Q: The target is an Smr domain-containing protein from Verrucomicrobiota, and the binder is an 88-residue minibinder.

Target sequence: MGQLDQRSGHSLSAATVALVRVINLELGLPTVDEARRRLLAQIQAARRDKVRLLKVIHGWGSSGQGGTLGPAIRKSLRLRLKEGTAVRIVPGERFSTDTLEGRELLRRYPSLRSDCDLNRANPGITWVELAP

Starting binder: MSLREILEEFFSKEEIEKLKKNPEFKQQKISLLQYRQIQSMRDLVEAKKSGKLEEGIKAYRKFSKEGNVPSHKFLRKLIEKLIEKLEK

Modelled complex:
């Protein structure tokens, strides 16, 4: 009945918490260039810290095809995949229990089953699994 | 809807420029809880557009109160300002 069971989460280890990091690229209303630089710096920092999974929040434009930041960030993430810095990316639209990509992500990171974006097809986020 | 689009729709250019100069708005590190606060802005705008703003405000304030979300005073103030704009 310890206080730790409710708040601290004895079921969560420091290593588990360190495996997932949230990167928000919308705060401050950066330009695309500023957001790209922030993303790359945060990826480098995450790799130094041995973080394996990033939730990248980049937003998506209203009505129709989206805004400018989201597509630019996804293009940058595809470059990280091509160069091997990232090993998998899962767009929010595919973050679902009904897709192969989503199920594999949930298998590798079970804590994501409680993530508020699961099964919501949120185009404003992209999951990025970093190379070891 | 992106955060920029929300702010541009409901805040004046002058308000946005003042916000962009605020160091707390420029911070780059957030918790999952702070992320959920930002998502509340989208939920409120959608509630307004669907004619359910009062229900949306009630849900946000319940989340803010029950979630023990003391952690980001700036975001709380920003969201309450958005609510004021949406109620007009």
């Amino acid at each position: 009945m310890g206080q730790l069971d409710q708040r601290s989460g004895h079921s969560l280890s420091a290593a588990t918490v360190a495996l997932v990091r949230v990167i928000n690229l919308e705060l401050g209303l950066p330009t695309v260039d500023e957001a790209r630089r922030r993303l790359l710096a945060q990826i480098q920092a995450a790799r130094r810290d041995k973080v394996r999974l990033l939730k990248v929040i980049h937003g998506w434009g209203s009505s129709g095809q989206g805004g400018t930041l989201g597509p630019a960030i996804r293009k940058s993430l595809r470059l990280r995949l091509k160069e091997g810095t990232a090993v998998r990316i899962v767009p929010g639209e595919r973050f679902s229990t009904d897709t192969l990509e989503g199920r594999e992500l949930l298998r590798r990171y079970p804590s994501l089953r409680s993530d508020c974006d699961l099964n919501r097809a949120n185009p404003g986020i992209t999951w990025v699994e970093l190379a070891p | 809807m992106s955060l920029r689009e929300i702010l541009e729709e409901f805040f004046s250019k002058e308000e946005i420029e003042k916000l962009k100069k605020n160091p707390e708005f420029k911070q780059q590190k957030i918790s999952l809880l702070q992320y959920r606060q930002i998502q509340s802005m989208r939920d409120l705008v959608e509630a307004k557009k669907s004619g359910k703003l009062e229900e949306g405000i009630k849900a946000y304030r319940k989340f803010s109160k029950e979630g023990n979300v003391p952690s980001h005073k700036f975001l709380r103030k920003l969201i309450e300002k958005l609510i004021e704009k949406l109620e007009k």

How does the starting design sit?

A: Binder residues L3, R4, L7, K20 and F25 gather around target L29, in a loop, while L3, F25 and I38 cover the target's nearby L27. Binder E5 reaches another target loop at G61 and S62. Binder I30 and L32 lie against a target strand at V22, and Y35 rests among target K55, I57, C116 and D117. These structures and all the binding verdicts are predictions from modelled interfaces, not measurements.

Q: Does the first round, L7I/Q39F/R42T, reduce the binder's affinity?

A: Yes, predicted affinity decreases, so the starting design remains the current lead. Binder L7, in helix 1, lies against target L29, while Q39 and R42 in helix 3 only graze target N122. The variant has no reliable placement, leaving it unclear which replacement does the damage.

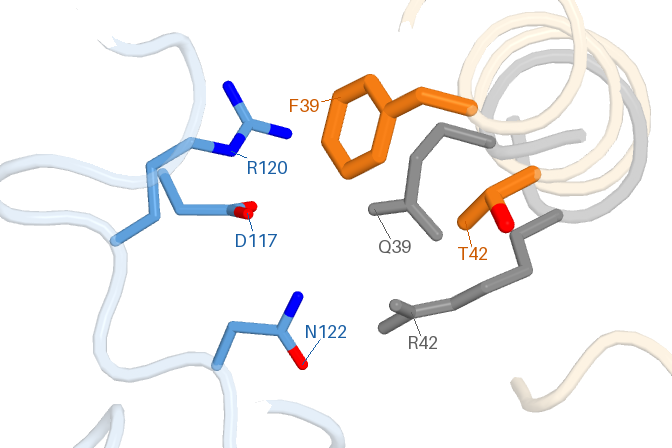
Q39F and R42T near target D117, R120 and N122, with old side chains gray, new ones orange and target residues blue. The close-ups each come from a single predicted structure, whose polar contacts are dashed; the text goes by what most predictions agree on, which may be fewer bonds.

Q: Does L3I/L7D/L75A outperform the current lead?

A: No, it is predicted to underperform badly, and its position is uncertain. Binder L3 and L7 normally cover target L29, so aspartate at 7 would put a charge against a hydrocarbon side chain. Binder L75 has no lasting target contact, though shrinking it might loosen the fold.

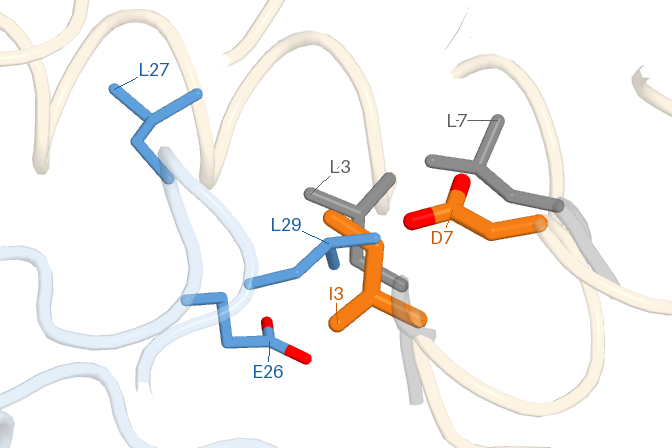
L3I and L7D overlaid on the earlier pose, beside target E26, L27 and L29.

Q: Give me a call on L3F/R4L/Y35F: keep, cut or indifferent?

A: Cut; modelled binding worsens sharply, with no dependable complex. In the current lead, R4 hydrogen-bonds to the backbone of target L29 and P30, and Y35 to target D117 and N122. Leucine and phenylalanine side chains cannot make such bonds, a plausible cost alongside the extra bulk at position 3.

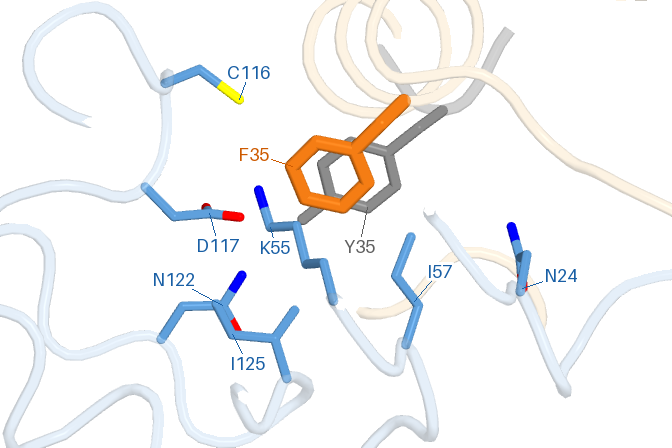
Y35F among target K55, I57, D117 and N122.

Q: Is K20Y/Q27W/R36V likely to strengthen binding?

A: No, it is expected to weaken it greatly. Binder K20 leans on target L29, whereas Q27 and R36 only skim the target. Two new aromatic rings might crowd the target loop, but the variant's placement is too uncertain to tell.

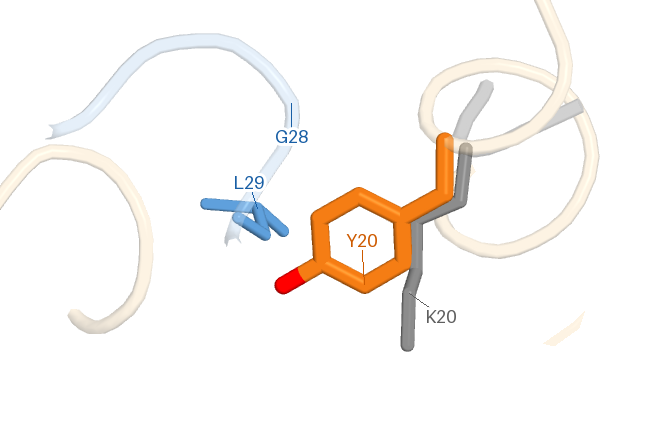
K20Y overlaid on the earlier pose, beside target G28 and L29.

Q: Say whether I16L/Q27K/Y35I hurts or helps.

A: It hurts predicted binding. Binder I35 touches target V22 and I57 but lacks tyrosine's hydrogen bonds to D117 and N122. Binder I30 and L32 also lose their packing against target V22, while positions 16 and 27 stay peripheral. A new salt bridge from binder D43 to target R120 apparently fails to compensate.

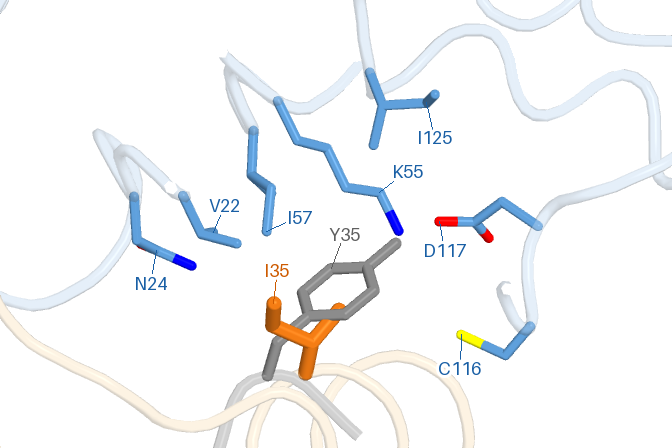
Y35I among target V22, K55, I57 and D117.

Q: Would E5R/L7Y/Q27F count as affinity-maturing?

A: No, computed affinity erodes severely, and no clear binding mode emerges. Binder E5 hydrogen-bonds to the backbone of target S62, and arginine swaps an acceptor side chain for a longer donor. Tyrosine at 7 may also fit poorly against target L29.

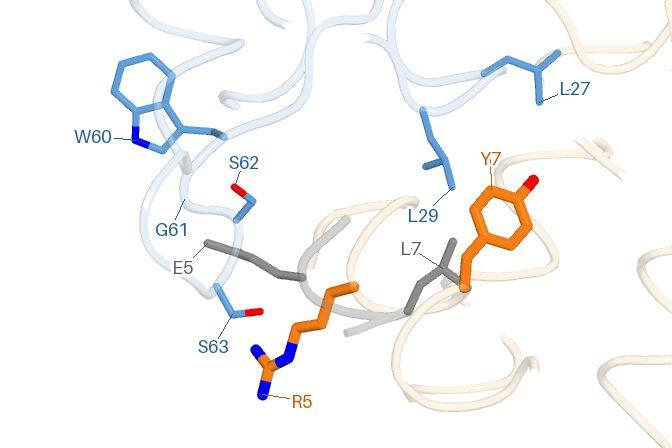
E5R and L7Y near target L29, G61 and S62.

Q: Does F25I/Q28D/D43E reduce affinity?

A: Yes, predicted affinity falls steeply, with no trustworthy pose. Binder F25 spans target L27, G28 and L29, which isoleucine may be too compact to do. Binder Q28 rests against target R38, and any attraction aspartate offers that arginine fails to rescue the set. Binder D43 has no regular target partner.

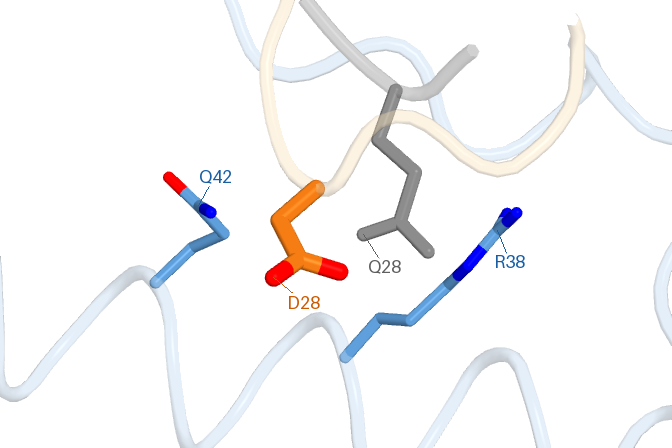
Q28D beside target R38 and Q42.

Q: Does Q28Y/I30L/Y35W bind better than the current lead?

A: No, it is modelled as much weaker and cannot be placed reliably. Binder I30 fits against target V22 and N24, and leucine changes its branching. Tyrosine adds bulk near target R38, while tryptophan enlarges the ring at 35 and lacks the hydroxyl. Poor shape matching is a possible cause.

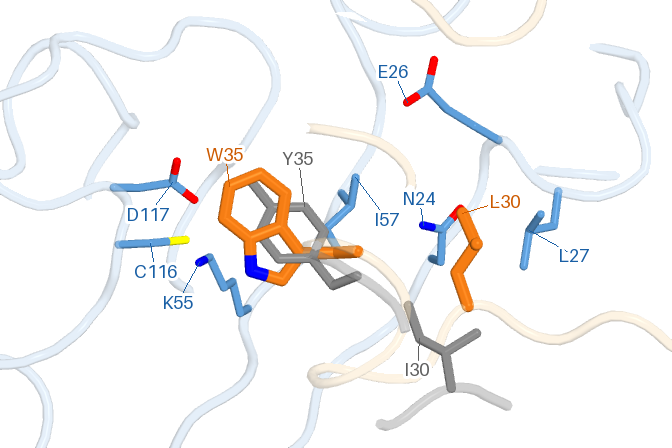
Y35W and I30L overlaid on the earlier pose, near target N24, K55, I57 and D117.

Q: Keep, cut or indifferent on F25Y/K26M/Y35H?

A: Cut; predicted binding is far worse, and the arrangement is unresolved. Histidine may be too short to reach Y35's partners, target D117 and N122. Tyrosine at 25 brings a hydroxyl toward the target's loop leucines, and binder K26 only brushes target G28 to begin with.

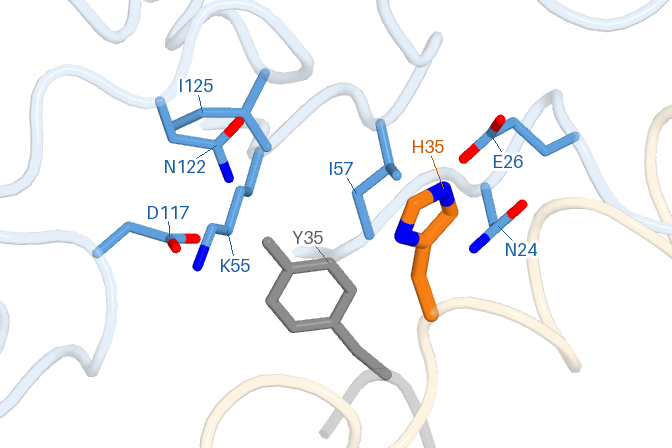
Y35H overlaid on the earlier pose, among target K55, I57, D117 and N122.

Q: Is L3K/L32M/I38D likely to tighten binding?

A: No, binding is expected to be much weaker. Binder L3 and I38 both cover target L27, so this would surround a hydrophobic side chain with charges that prefer water. Without a credible pose, it is unknown whether methionine keeps L32's contact with target V22.

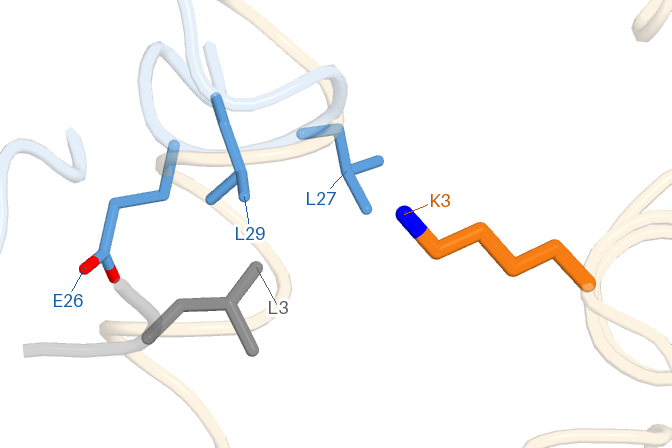
L3K overlaid on the earlier pose, beside target E26, L27 and L29.

Q: Does E5R/I30K/R36N hurt or help?

A: It hurts modelled binding heavily, leaving the new contacts undefined. Arginine again removes the glutamate facing target S62, and lysine puts a charge where binder I30 meets target V22. Either could matter more than losing binder R36's light touch on target C116.

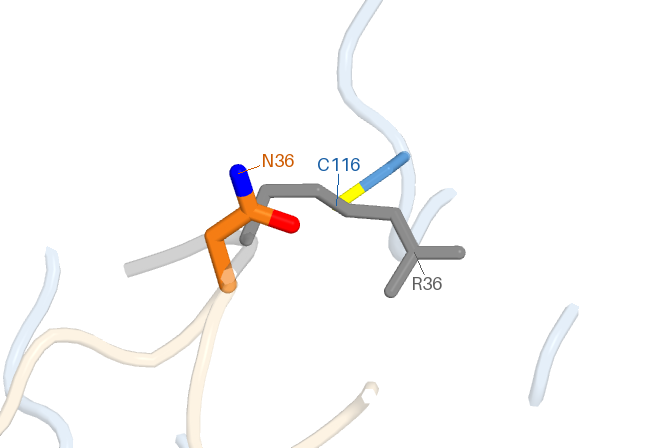
R36N overlaid on the earlier pose, beside target C116.

Q: Would F25T/K26V/Q28N mature affinity?

A: No, predicted affinity drops a long way, with no convincing fit. Threonine offers much less surface than binder F25 spreads over the target loop, and asparagine shortens the side chain lying on target R38. Lost packing is a reasonable guess.

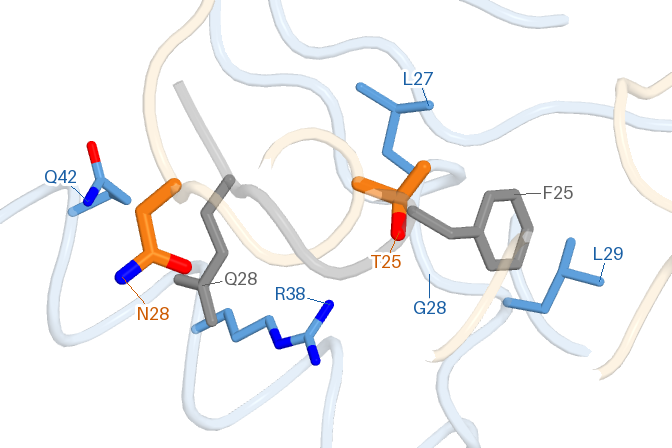
Q28N and F25T near target L27, G28, L29 and R38.

Q: Does M1F/I30F/Y35R lower affinity?

A: Yes, computed affinity is far lower, and the pose is doubtful. Arginine at 35 could in principle pair with target D117, but it gives up the ring and brings positive charge near target K55. Phenylalanine at 30 may crowd the target strand. Binder M1 is only marginally involved.

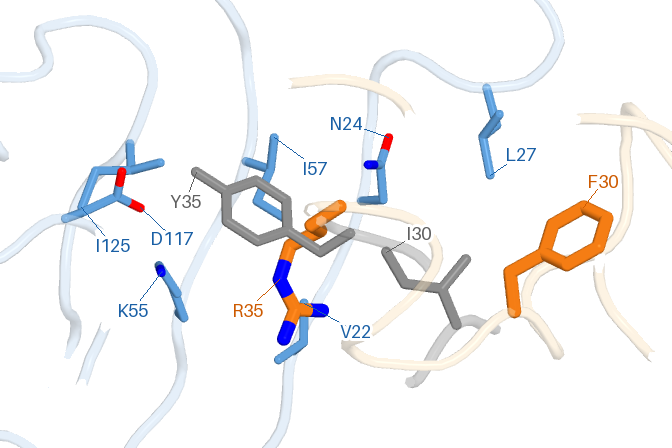
Y35R and I30F overlaid on the earlier pose, near target V22, N24, K55 and D117.

Q: Does Q27T/Y35K/R42N outperform the current lead?

A: No, it falls far behind in predicted binding and has no settled placement. Binder Q27 and R42 make only glancing contacts, so suspicion falls on Y35K, though it is not isolated. As with arginine, a positive charge near target D117 seems a poor substitute for tyrosine's packing and hydrogen bonds.

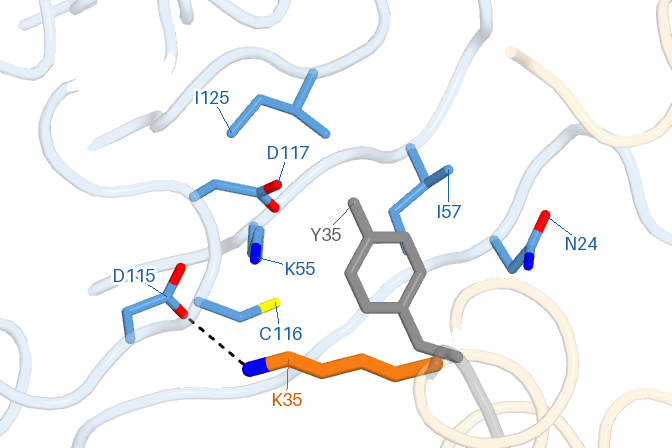
Y35K among target K55, I57, D115 and D117.

Q: What is your call on L3I/F25M/L75I?

A: Cut; modelled binding worsens. Binder I3 and M25 keep their backbone hydrogen bonds to target E26 and G28, respectively, but both lose target L29, and I3 also loses L27. Position 75 stays off the interface. Binder I30 gains a backbone hydrogen bond with target V22, yet the thinner hydrophobic cover seems to outweigh it.

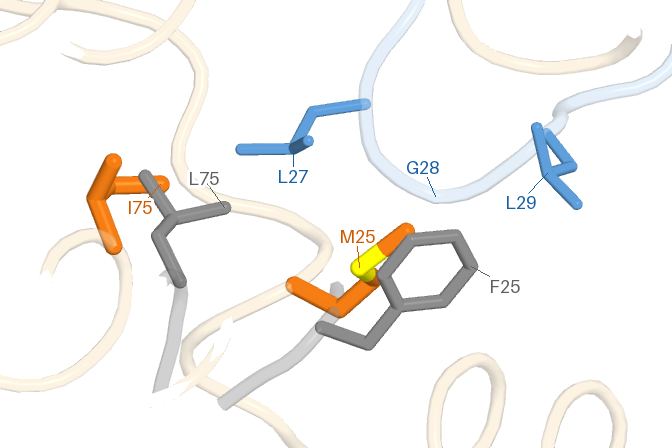
F25M and L75I, with target L27, G28 and L29.

Q: Is S2Y/R4I/E5T likely to strengthen binding?

A: No, a large loss is predicted, so the starting design is still the current lead. Binder R4 and E5 hydrogen-bond to the backbones of separate target loops, while S2 hardly engages. Isoleucine has no polar group and threonine may not reach, although there is no reliable pose to confirm this.

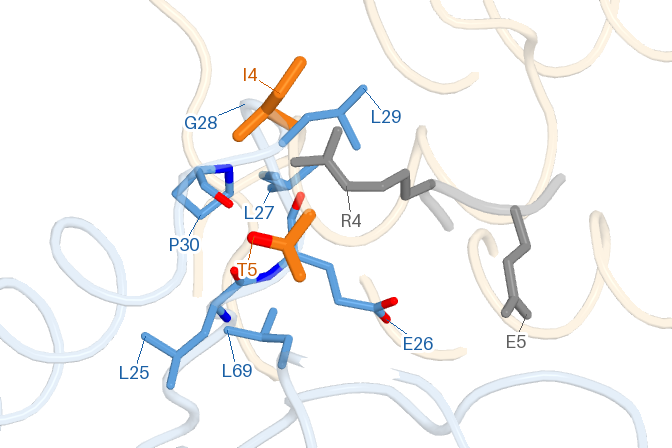
E5T and R4I overlaid on the earlier pose, near target E26, L29 and P30.

Q: Say whether K29V/L32E/L33E hurts or helps.

A: It helps predicted binding greatly and becomes the current lead. Binder K29 has no stable target contact, but V29 packs against target R21, and neighbouring I30 gains a backbone hydrogen bond with target V22. Valine favors an extended backbone, which may suit pairing with this strand, and it removes a positive charge near the arginine.

Binder E32, however, gives up leucine's contact with target V22 and sits near the like-charged D115, while E33 stays off the target. The gain belongs to the set, and not every member necessarily contributes.

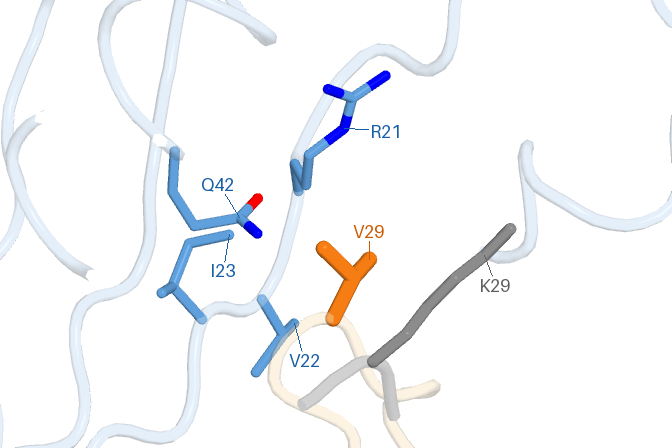
K29V beside target R21, V22, I23 and Q42.

Q: Would adding E46R/H72S/I79V be affinity-maturing?

A: Yes, predicted affinity improves, and these replacements join the current lead. Position 46 in binder helix 3 and positions 72 and 79 in helix 5 make no persistent target contact before or after. Their contacts do not explain the gain; an effect on the binder's fold or overall charge is possible.

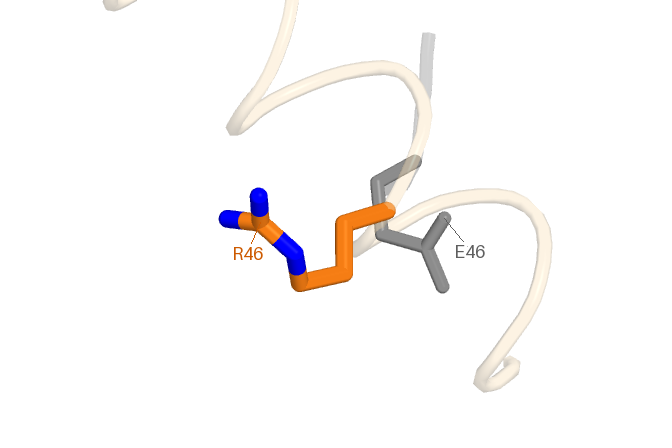
E46R, with no target residue close enough to be drawn.

Q: Does E5K/F25K/I38S reduce affinity?

A: Yes, modelled affinity plunges and no firm pose remains, so the current lead stands. Lysine reverses the charge of binder E5, which hydrogen-bonds to target S62. Binder F25 and I38 both shelter target L27, and polar replacements probably strip away that cover.

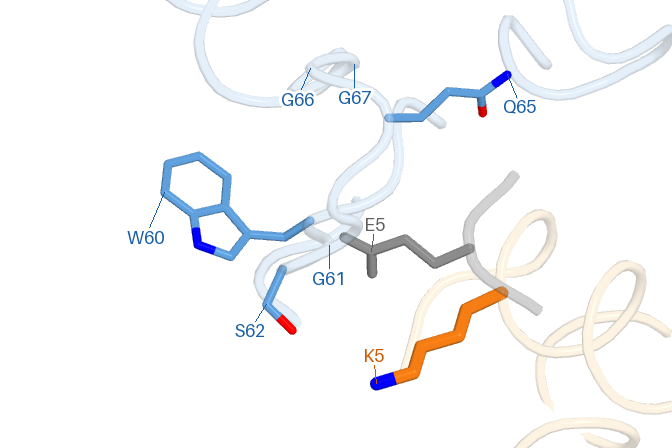
E5K near target W60, G61, S62 and G66.

Q: Which design comes out best overall?

A: The one carrying K29V/L32E/L33E and E46R/H72S/I79V, which is predicted to bind far better than the start.

Final binder: MSLREILEEFFSKEEIEKLKKNPEFKQQVISEEQYRQIQSMRDLVRAKKSGKLEEGIKAYRKFSKEGNVPSSKFLRKLVEKLIEKLEK

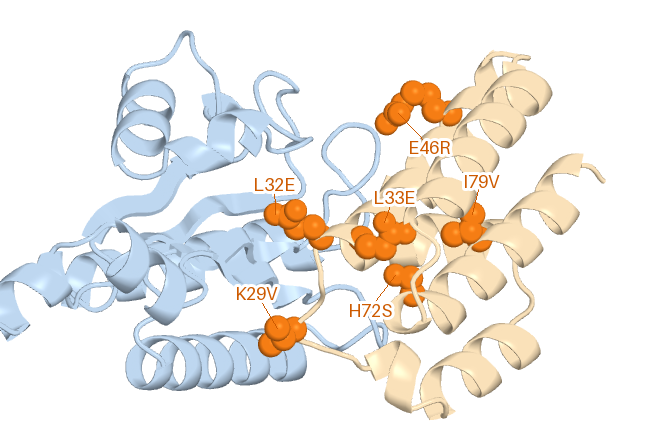
The whole final complex, with the target pale blue, the binder pale orange and side chains that differ from the start as orange spheres.

Q: What does this target want from a binder?

A: The predictions favor hydrophobic cover for target L27 and L29, supplied by binder L3, L7, F25 and I38, with K20 alongside. Around that patch they favor long polar side chains: binder R4 bonding to the backbone of target L29 and P30, E5 to target S62, and R42 forming a salt bridge with target E26. At binder position 35 they favor tyrosine, which combines ring packing with hydrogen bonds to target D117 and N122.

Along the target strand, they favor backbone pairing supported by branched hydrophobic side chains. In the final model, binder V29 lies on target R21, I30 pairs with target V22, and Q28 pairs with target N24 while also hydrogen-bonding to target Q42.

They argue against new charges in the hydrophobic patch, a positive residue at binder position 5, and replacing F25 or Y35, even with other aromatics. Because every replacement comes with others, these preferences are inferences from combinations.